Student: The target is a DUF4258 domain-containing protein from Planctomycetota.

Target sequence: MQLFQKLKTLVFEERYVIGQHASERLEERGMMEWQAVVGLANGVLLKERLDAQPNPIIEVSQILEDGTRVKAVWSYLGNSGFAKLVTVHYFDEE

Starting minibinder: MKRYILKGVRDPYGIDMMLYDADELEKNIALMVLVFPEDVTEEEAKEVAEKTLRERGIYNFEIFFA

The two are predicted to dock like this:
């Protein structure tokens, strides 16, 4: 839970980057990066993996503006003080 | 002359290059993070960091790799 709040704070403070893979996954469905960014605030935490390498991650269920559900993977870049959107998974692809 | 440190961290999809103010390394807070594919060279990363610094109005600097 503490990591989830930290990442939400970083994203609100605009200390985040969108990973290239995440950007490509969003583009495949015509989704804008800002939609994934704003969706974190109201997301539902699925898992925190504090021991993930190279950086701790969270998995969050987010709903994009068009109603599409995604599982977003956000990492904490602890050596920099930034959040990174690592990837998204679309639940309708399962 | 302002000094910066560029440090890369690999992940499954590429490299995150963190740019630090060399005089404030103890803060462990990057000024920016630049995302690259895994095959980026140090020279390519440095060029992008230099361009970004110039866009921010900083022209008299050196960048070192950690």
């Amino acid at each position: 839970m503490q990591l989830f709040q930290k990442l939400k704070t970083l994203v609100f403070e605009e200390r985040y980057v969108i990973g290239q893979h995440a950007s490509e996954r969003l583009e495949e469905r015509g989704m804008m990066e800002w939609q994934a960014v704003v969706g974190l605030a109201n997301g539902v935490l699925l898992k925190e993996r504090l021991d993930a390498q190279p950086n701790p991650i969270i998995e969050v269920s987010q709903i994009l503006e068009d109603g599409t559900r995604v599982k977003a993977v956000w990492s904490y870049l602890g050596n920099s003080g930034f959040a990174k959107l690592v990837t998204v998974h679309y639940f309708d692809e399962e | 002359m302002k000094r910066y440190i560029l440090k890369g961290v690999r992940d499954p999809y590429g490299i995150d290059m963190m740019l630090y103010d060399a005089d404030e390394l103890e803060k462990n807070i990057a000024l920016m993070v630049l995302v690259f594919p895994e095959d980026v060279t140090e020279e390519e990363a440095k060029e992008v960091a230099e361009k970004t610094l110039r866009e921010r109005g900083i022209y008299n600097f050196e960048i070192f790799f950690a």

Tutor: All structures and binding effects here are computed, not measured, and may be mistaken.

Student: With D11Q and Y20K, does the binder still hold the target as well as before?

Tutor: No, it is predicted to hold far less well. The binder's Asp11, in strand 1, rests against target Pro54 and forms a salt bridge with Lys84, while its Tyr20, in strand 2, hydrogen-bonds to the backbone of target Asn79. The variant cannot be placed reliably. Losing either the charge pair or the aromatic ring could be responsible.

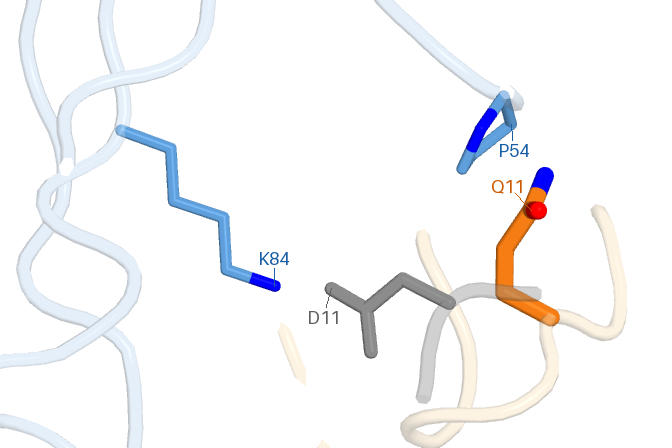
D11Q on the earlier pose near target Pro54 and Lys84, with the old side chain gray, the new one orange and target residues blue. Dashes in these pictures mark polar contacts in a single prediction; only those that persist from model to model count as bonds in the text.

Student: Would you keep or drop a variant with R10N and Y20E?

Tutor: Drop it; predicted binding suffers. Binder Arg10, in strand 1, only grazes target Pro54, whereas Tyr20 lies against target Asn79. That makes the smaller, charged glutamate the likelier culprit, though the edits come together and the new pose is uncertain.

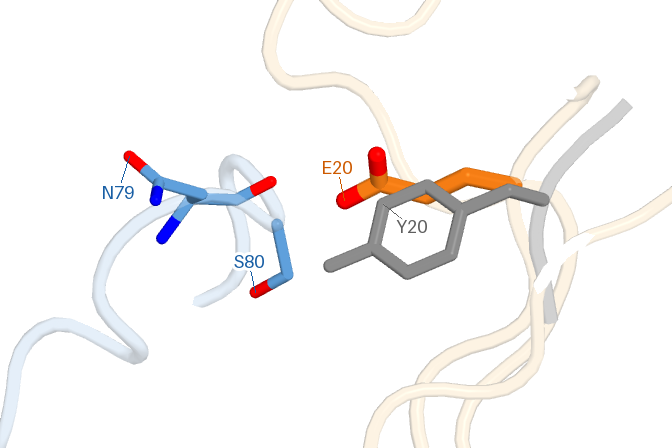
Y20E beside target Asn79 and Ser80.

Student: Is Y20F alone expected to keep, gain or lose binding?

Tutor: It is likely to lose binding. Phenylalanine retains the ring but lacks the hydroxyl that bonds to the backbone of target Asn79. No dependable pose emerges, which suggests that this bond helps seat the starting design.

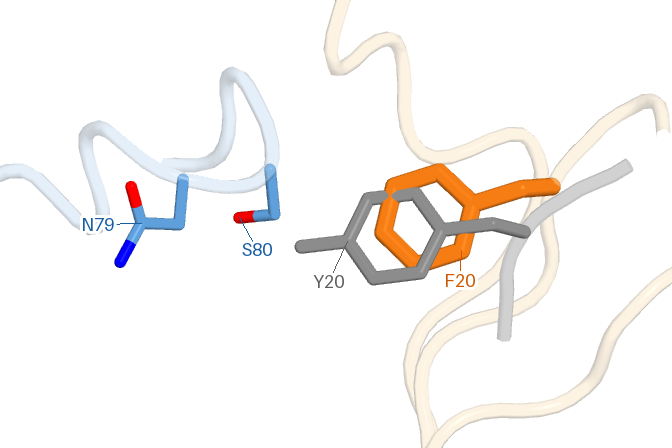
Y20F overlaid on the earlier pose, beside target Asn79 and Ser80.

Student: Describe how a variant with L31M, V33F and P37R binds compared with the working design.

Tutor: Far more weakly, by prediction. In binder strand 3, Val33 nestles among target Val17, Leu77 and Phe82. Binder Leu31 and loop residue Pro37 merely brush target Phe82 and Gln20, respectively. A phenylalanine may overcrowd the hydrophobic patch, but with three edits and no trustworthy structure, that is a guess.

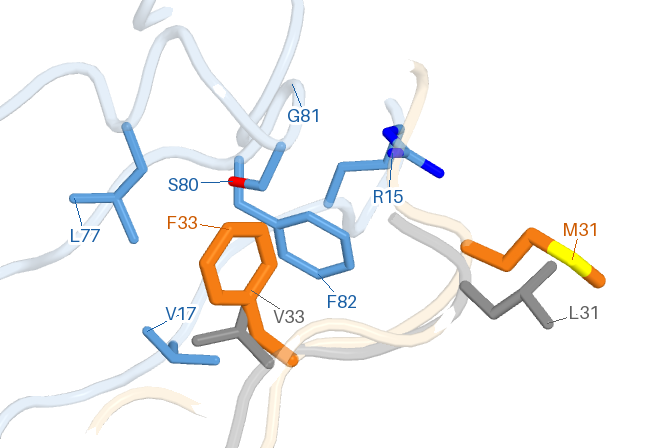
V33F and L31M on the earlier pose, near target Val17, Leu77 and Phe82.

Student: Were the binder to carry D16A and I29P, how would it fare?

Tutor: Likely on par, so the working design stays. In binder strand 2, Ala16 gives up the aspartate's salt bridge to target Lys84 and touches Leu77. In the binder's loop, Pro29 leans on target Arg15, which isoleucine hardly reaches. Hydrogen bonds to the target backbone at Gly78 and Asn79 also vanish, so new packing may offset lost polar contacts.

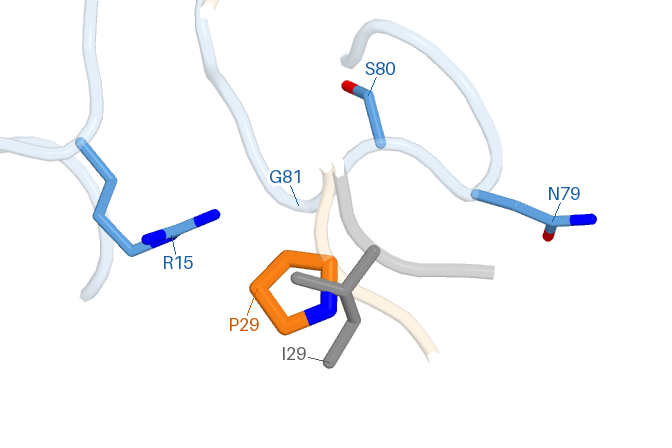
I29P near target Arg15 and Ser80.

Student: Is the version with Y13L, M32F and V33L a better binder than the working design?

Tutor: No, it is predicted to be much poorer, and its placement is unresolved. Binder Tyr13 reaches from a loop to target His21 and Val86, while binder Met32 scarcely meets target Phe82. Leucine may be a poor substitute for the flat ring at 13, or for the compact valine at 33.

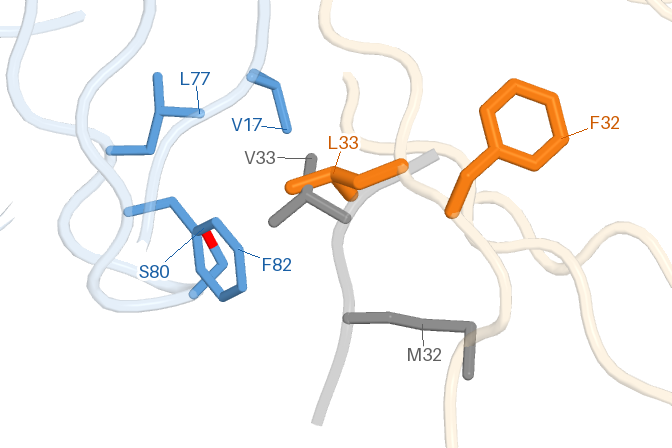
V33L and M32F near target Val17, Leu77 and Phe82.

Student: Does the binder hold on as well with K7Y, D16V and V33I?

Tutor: No, its computed hold is far weaker, with no clear pose. Binder Lys7, in strand 1, only skims target Asn79. The Asp16 salt bridge goes, but the D16A variant tolerates that loss, so it seems an incomplete explanation. Each variant so far that enlarges Val33 fares badly, though always alongside other edits.

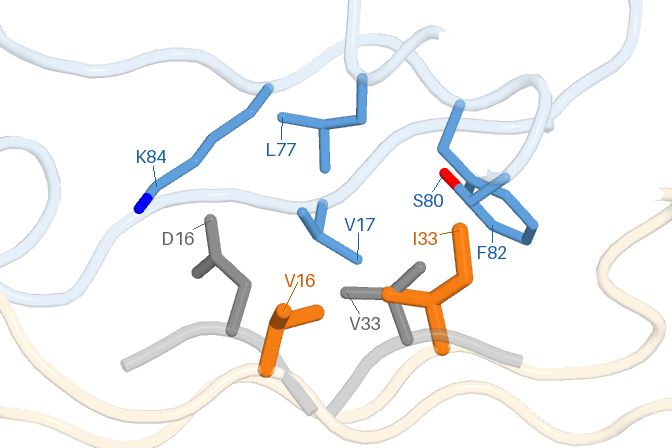
V33I and D16V on the earlier pose, near target Val17, Phe82 and Lys84.

Student: Would you keep V9P or drop it?

Tutor: Drop it; modelled binding suffers greatly. Binder Val9 sits in strand 1 against target Pro54. Proline removes a backbone NH and restricts the chain's angles, so it may distort the strand, although there is no reliable structure to show this.

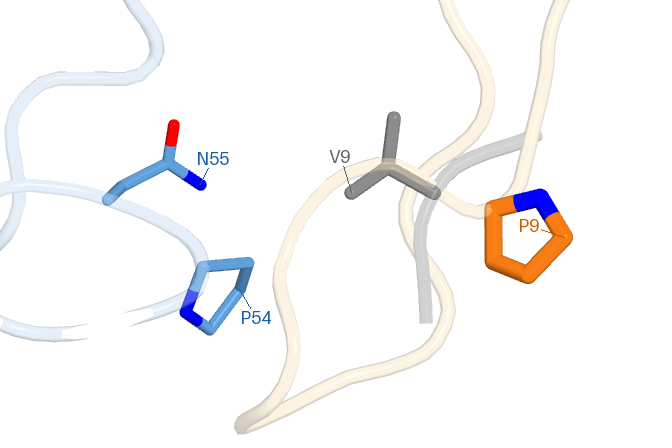
V9P on the earlier pose, beside target Pro54 and Asn55.

Student: Should I expect N28S with I29D to keep, gain or lose binding?

Tutor: They are likely to keep it, leaving the working design unchanged. Binder Asn28 bonds to the backbone of target Gly78 and lies against Asn79. The shorter Ser28 makes only glancing contact, as does position 29 before and after. The asparagine's bond therefore appears dispensable.

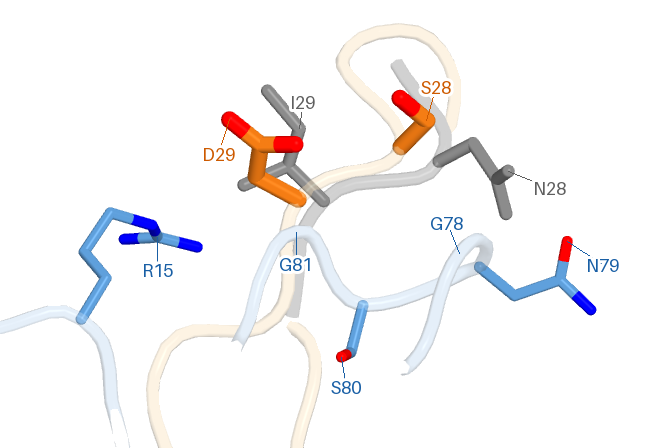
N28S and I29D near target Arg15, Gly78 and Asn79.

Student: How does V9E bind compared with the working design?

Tutor: It is predicted to bind more tightly, and becomes the working design. Where valine touches target Pro54, the longer glutamate hydrogen-bonds to target Asn55 and Asn79. Their amide groups are good donors for a carboxylate, which plausibly explains the gain. Binder Val35 also picks up contact with target Gly19 and Gln20.

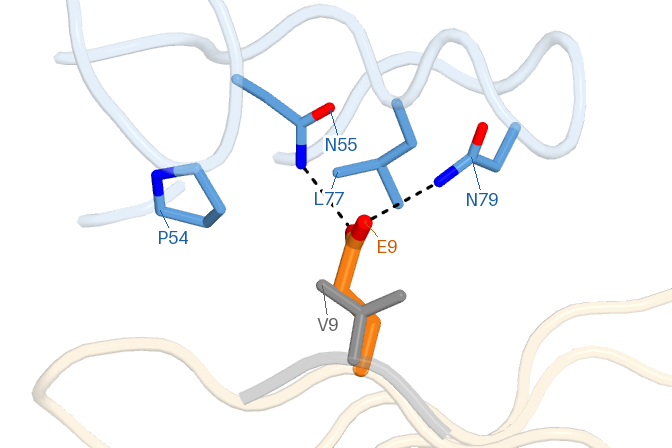
V9E among target Pro54, Asn55 and Asn79.

Student: How would that design fare with Y20F, N28L and M32A?

Tutor: Likely better, and all three edits carry forward. The pose shifts: binder Phe20 now lies against target Ser80 and Phe82, while binder Leu28 meets target Arg15 and Phe82 and bonds to Arg15 through its own backbone, a role binder Ala30 loses. Ala32 has no lasting contact. The binder's Gly8 backbone gains a bond to target Asn79, and its Glu9 switches from that residue's side chain to its backbone.

Y20F alone is unfavorable in the starting design, so context matters. Perhaps the shifted pose gives the ring a nonpolar partner while strand 1 takes over the hydroxyl's job.

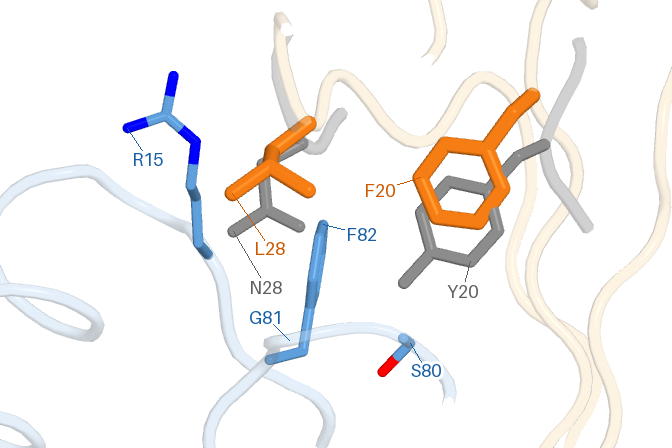
N28L and Y20F near target Arg15, Ser80 and Phe82, with the old binder laid onto the new pose.

Student: Do R10Y and F20A make a better binder?

Tutor: No, a much poorer one in the prediction, without a settled pose. Binder Arg10 has little contact to lose, but alanine at 20 strips away the ring lying against target Ser80 and Phe82. That missing surface is the more plausible cause.

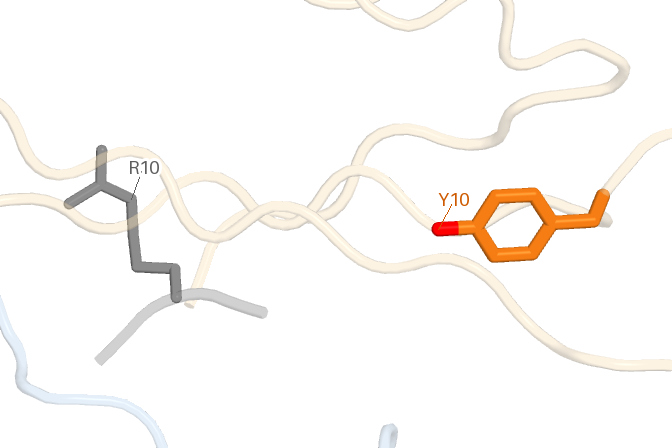
R10Y on the earlier pose, with no target residue close enough to draw.

Student: With G14E, A30F and P37T, does it hold on as well as before?

Tutor: No, it is expected to hold far less well. Binder loop residues Ala30 and Pro37 now contact target Phe82 and Gln20, respectively, and binder Gly14 just reaches target Lys84. Bulk at 30 could clash, and replacing glycine or proline could reshape the backbone. The modelled complex is too uncertain to distinguish these.

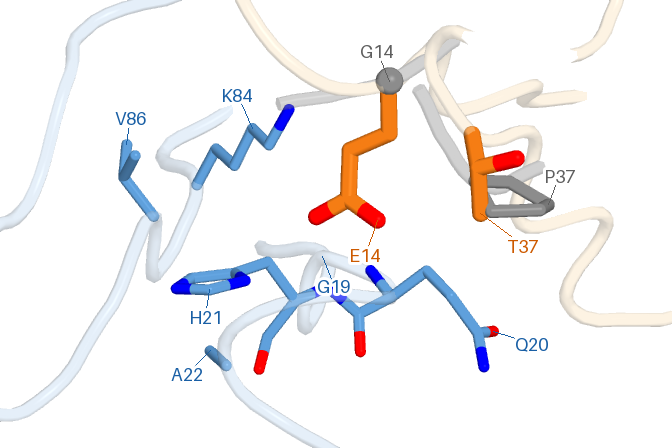
P37T and G14E on the earlier pose, near target Gln20, His21 and Lys84.

Student: Would you keep or drop the combination of E9V, Y13F and F20Y?

Tutor: Drop it; predicted binding falls sharply, and no pose is convincing. Valine cannot make binder Glu9's hydrogen bonds to target Asn55 and Asn79, so it undoes an edit that helps on its own. Removing a hydroxyl near target His21 and restoring one near target Phe82 may add to the cost.

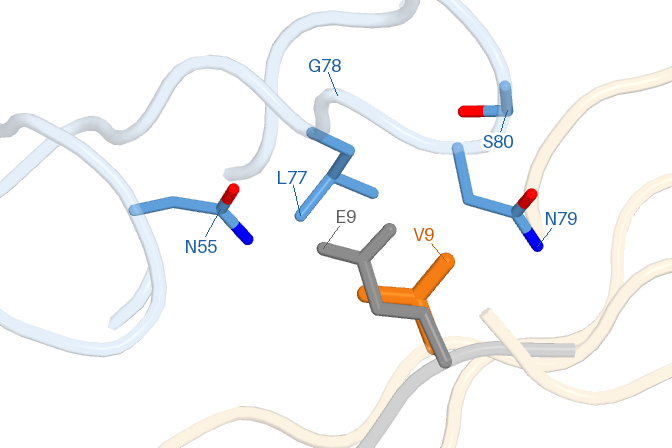
E9V on the earlier pose, near target Asn55, Leu77 and Asn79.

Student: Are M18I and T52E expected to keep, gain or lose binding?

Tutor: They are likely to gain, and both join the working design. In binder strand 2, Met18 touches target Ser80 and Phe82; Ile18 touches Val17 and Phe82 instead. A branched, strand-favoring side chain may fit this hydrophobic patch better. Binder Val35 also gains contact with target Gln20. Position 52, in the binder's helix, has no regular contact either way, but its contribution cannot be excluded.

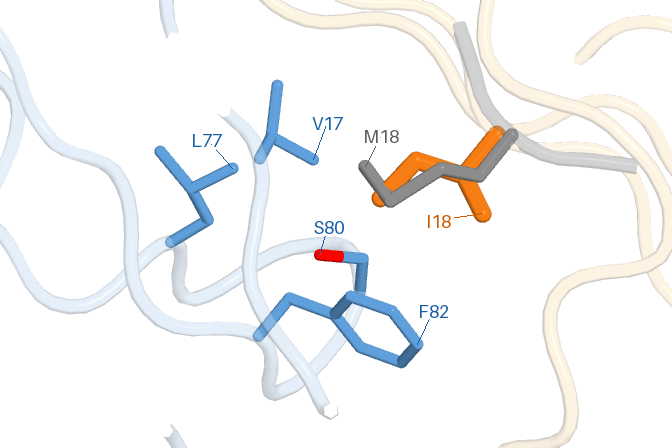
M18I beside target Val17, Ser80 and Phe82.

Student: Describe how E9Q binds relative to the working design.

Tutor: More weakly, according to the prediction. Binder Gln9 still bonds to target Asn55 and the Asn79 backbone, and still lies against Leu77, so the contacts don't explain the loss. Possibly the charged carboxylate accepts stronger hydrogen bonds than a neutral amide.

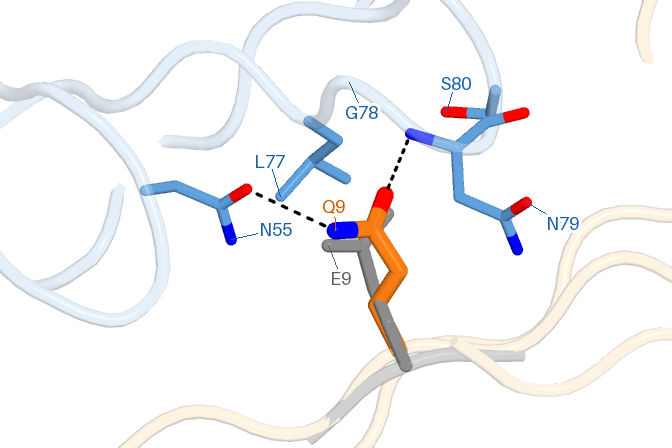
E9Q among target Asn55, Leu77 and Asn79.

Student: Were the binder to carry L31V and E38K, how would it fare?

Tutor: Likely better, and both edits are kept. Neither binder position touches the target consistently, before or after, so contacts offer no explanation. Valine might steady strand 3, or the charge reversal in the loop might suit the target's acidic residues at a distance.

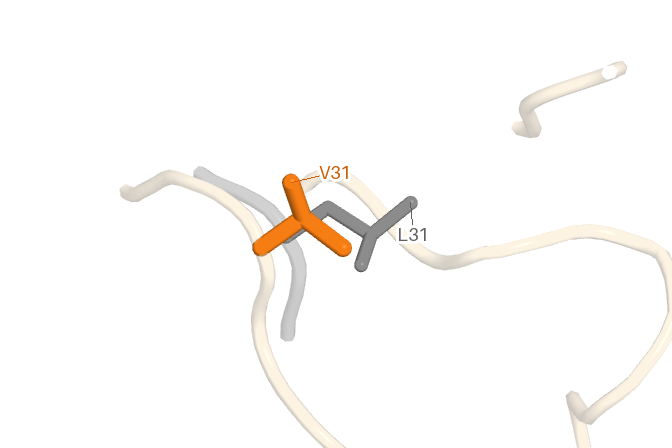
L31V, with no target residue near enough to show.

Student: Is the version with E9H, Y13K and F20M a better binder?

Tutor: No, it is computed to be far poorer. It adopts a different pose: binder His9 lies against target Ser80 and Phe82, binder Lys13 leaves target His21 and Val86 to brush Gly78 and Asn79, and binder Met20 makes no persistent contact. Replacing the carboxylate and both rings probably removes too many anchors at once.

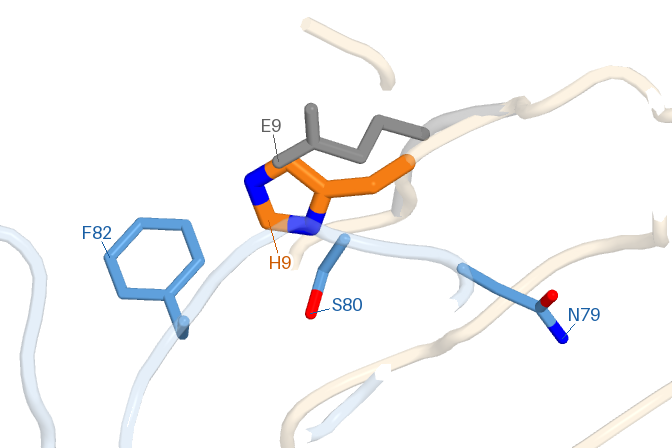
E9H near target Asn79, Ser80 and Phe82, with the old binder laid onto the new pose.

Student: Does it hold the target as well with E9D, L28Y and F64I?

Tutor: No, its predicted hold is weaker. The shorter binder Asp9 bonds to the target loop from Gly78 to Ser80 but no longer to Asn55, which the binder's Arg10 backbone takes up. Binder Tyr28 touches target Arg15 and Phe82, yet the backbone bonds from binder positions 27 and 28 to Arg15 disappear. In strand 4, F64I removes a faint contact with target Asn79. The new contacts apparently fail to repay the losses, though no single edit can be blamed.

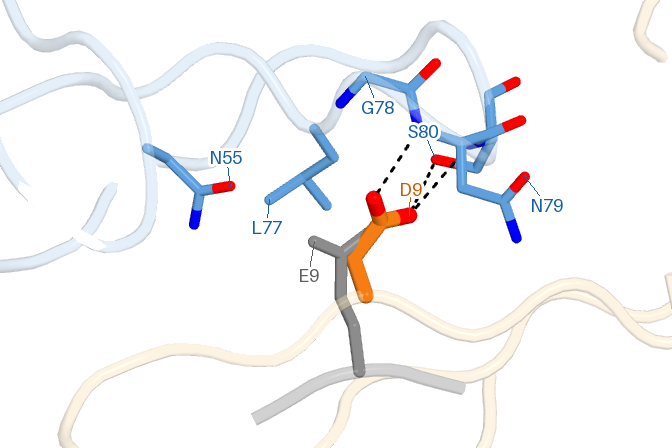
E9D near target Asn55, Gly78, Asn79 and Ser80.

Student: Which design is best overall?

Tutor: The one carrying V9E, M18I, Y20F, N28L, L31V, M32A, E38K and T52E. It is predicted to bind far better than the start, with a confidently modelled interface.

Final sequence: MKRYILKGERDPYGIDMILFDADELEKLIAVAVLVFPKDVTEEEAKEVAEKELRERGIYNFEIFFA

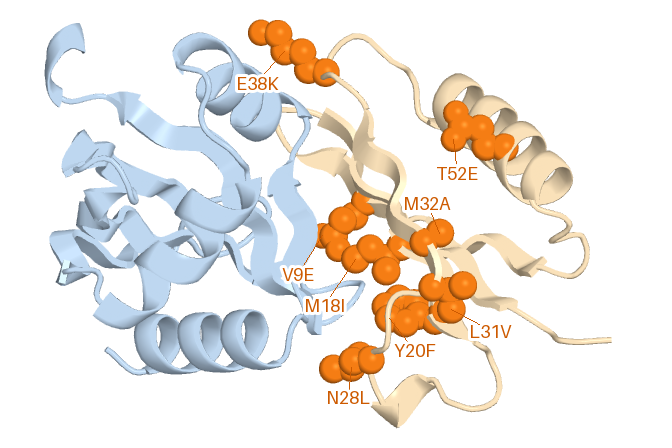
The whole final complex, with the target pale blue, the binder pale orange and side chains that differ from the start as orange spheres.

Student: What does this target want from a binder?

Tutor: The predictions favor hydrogen-bonding partners for target Asn55 and Asn79. The clearest case is glutamate at binder position 9, which beats both valine and glutamine in single edits, with binder Lys7 and Gly8 also bonding to Asn79.

They also favor well-fitted hydrophobic side chains over target Val17 and Phe82: the binder's branched Ile18, aromatic Phe20 and small Ala30 and Val33. Phenylalanine at 20 appears to suit only the shifted pose, in which binder Leu28 lies against target Arg15 and the loop backbone bonds to it.

Around these, the best design retains binder Tyr13 against target His21 and Val86, and binder Val35 and Pro37 against target Gln20. Its acidic Asp11 and Asp16 pair with target Lys84, although Asp16 seems negotiable.

The predictions argue against proline at binder position 9. More tentatively, since the evidence comes from combined edits, they disfavor extra bulk at 30 or 33, loss of the rings at 13 or 20, and loss of the charge at 11.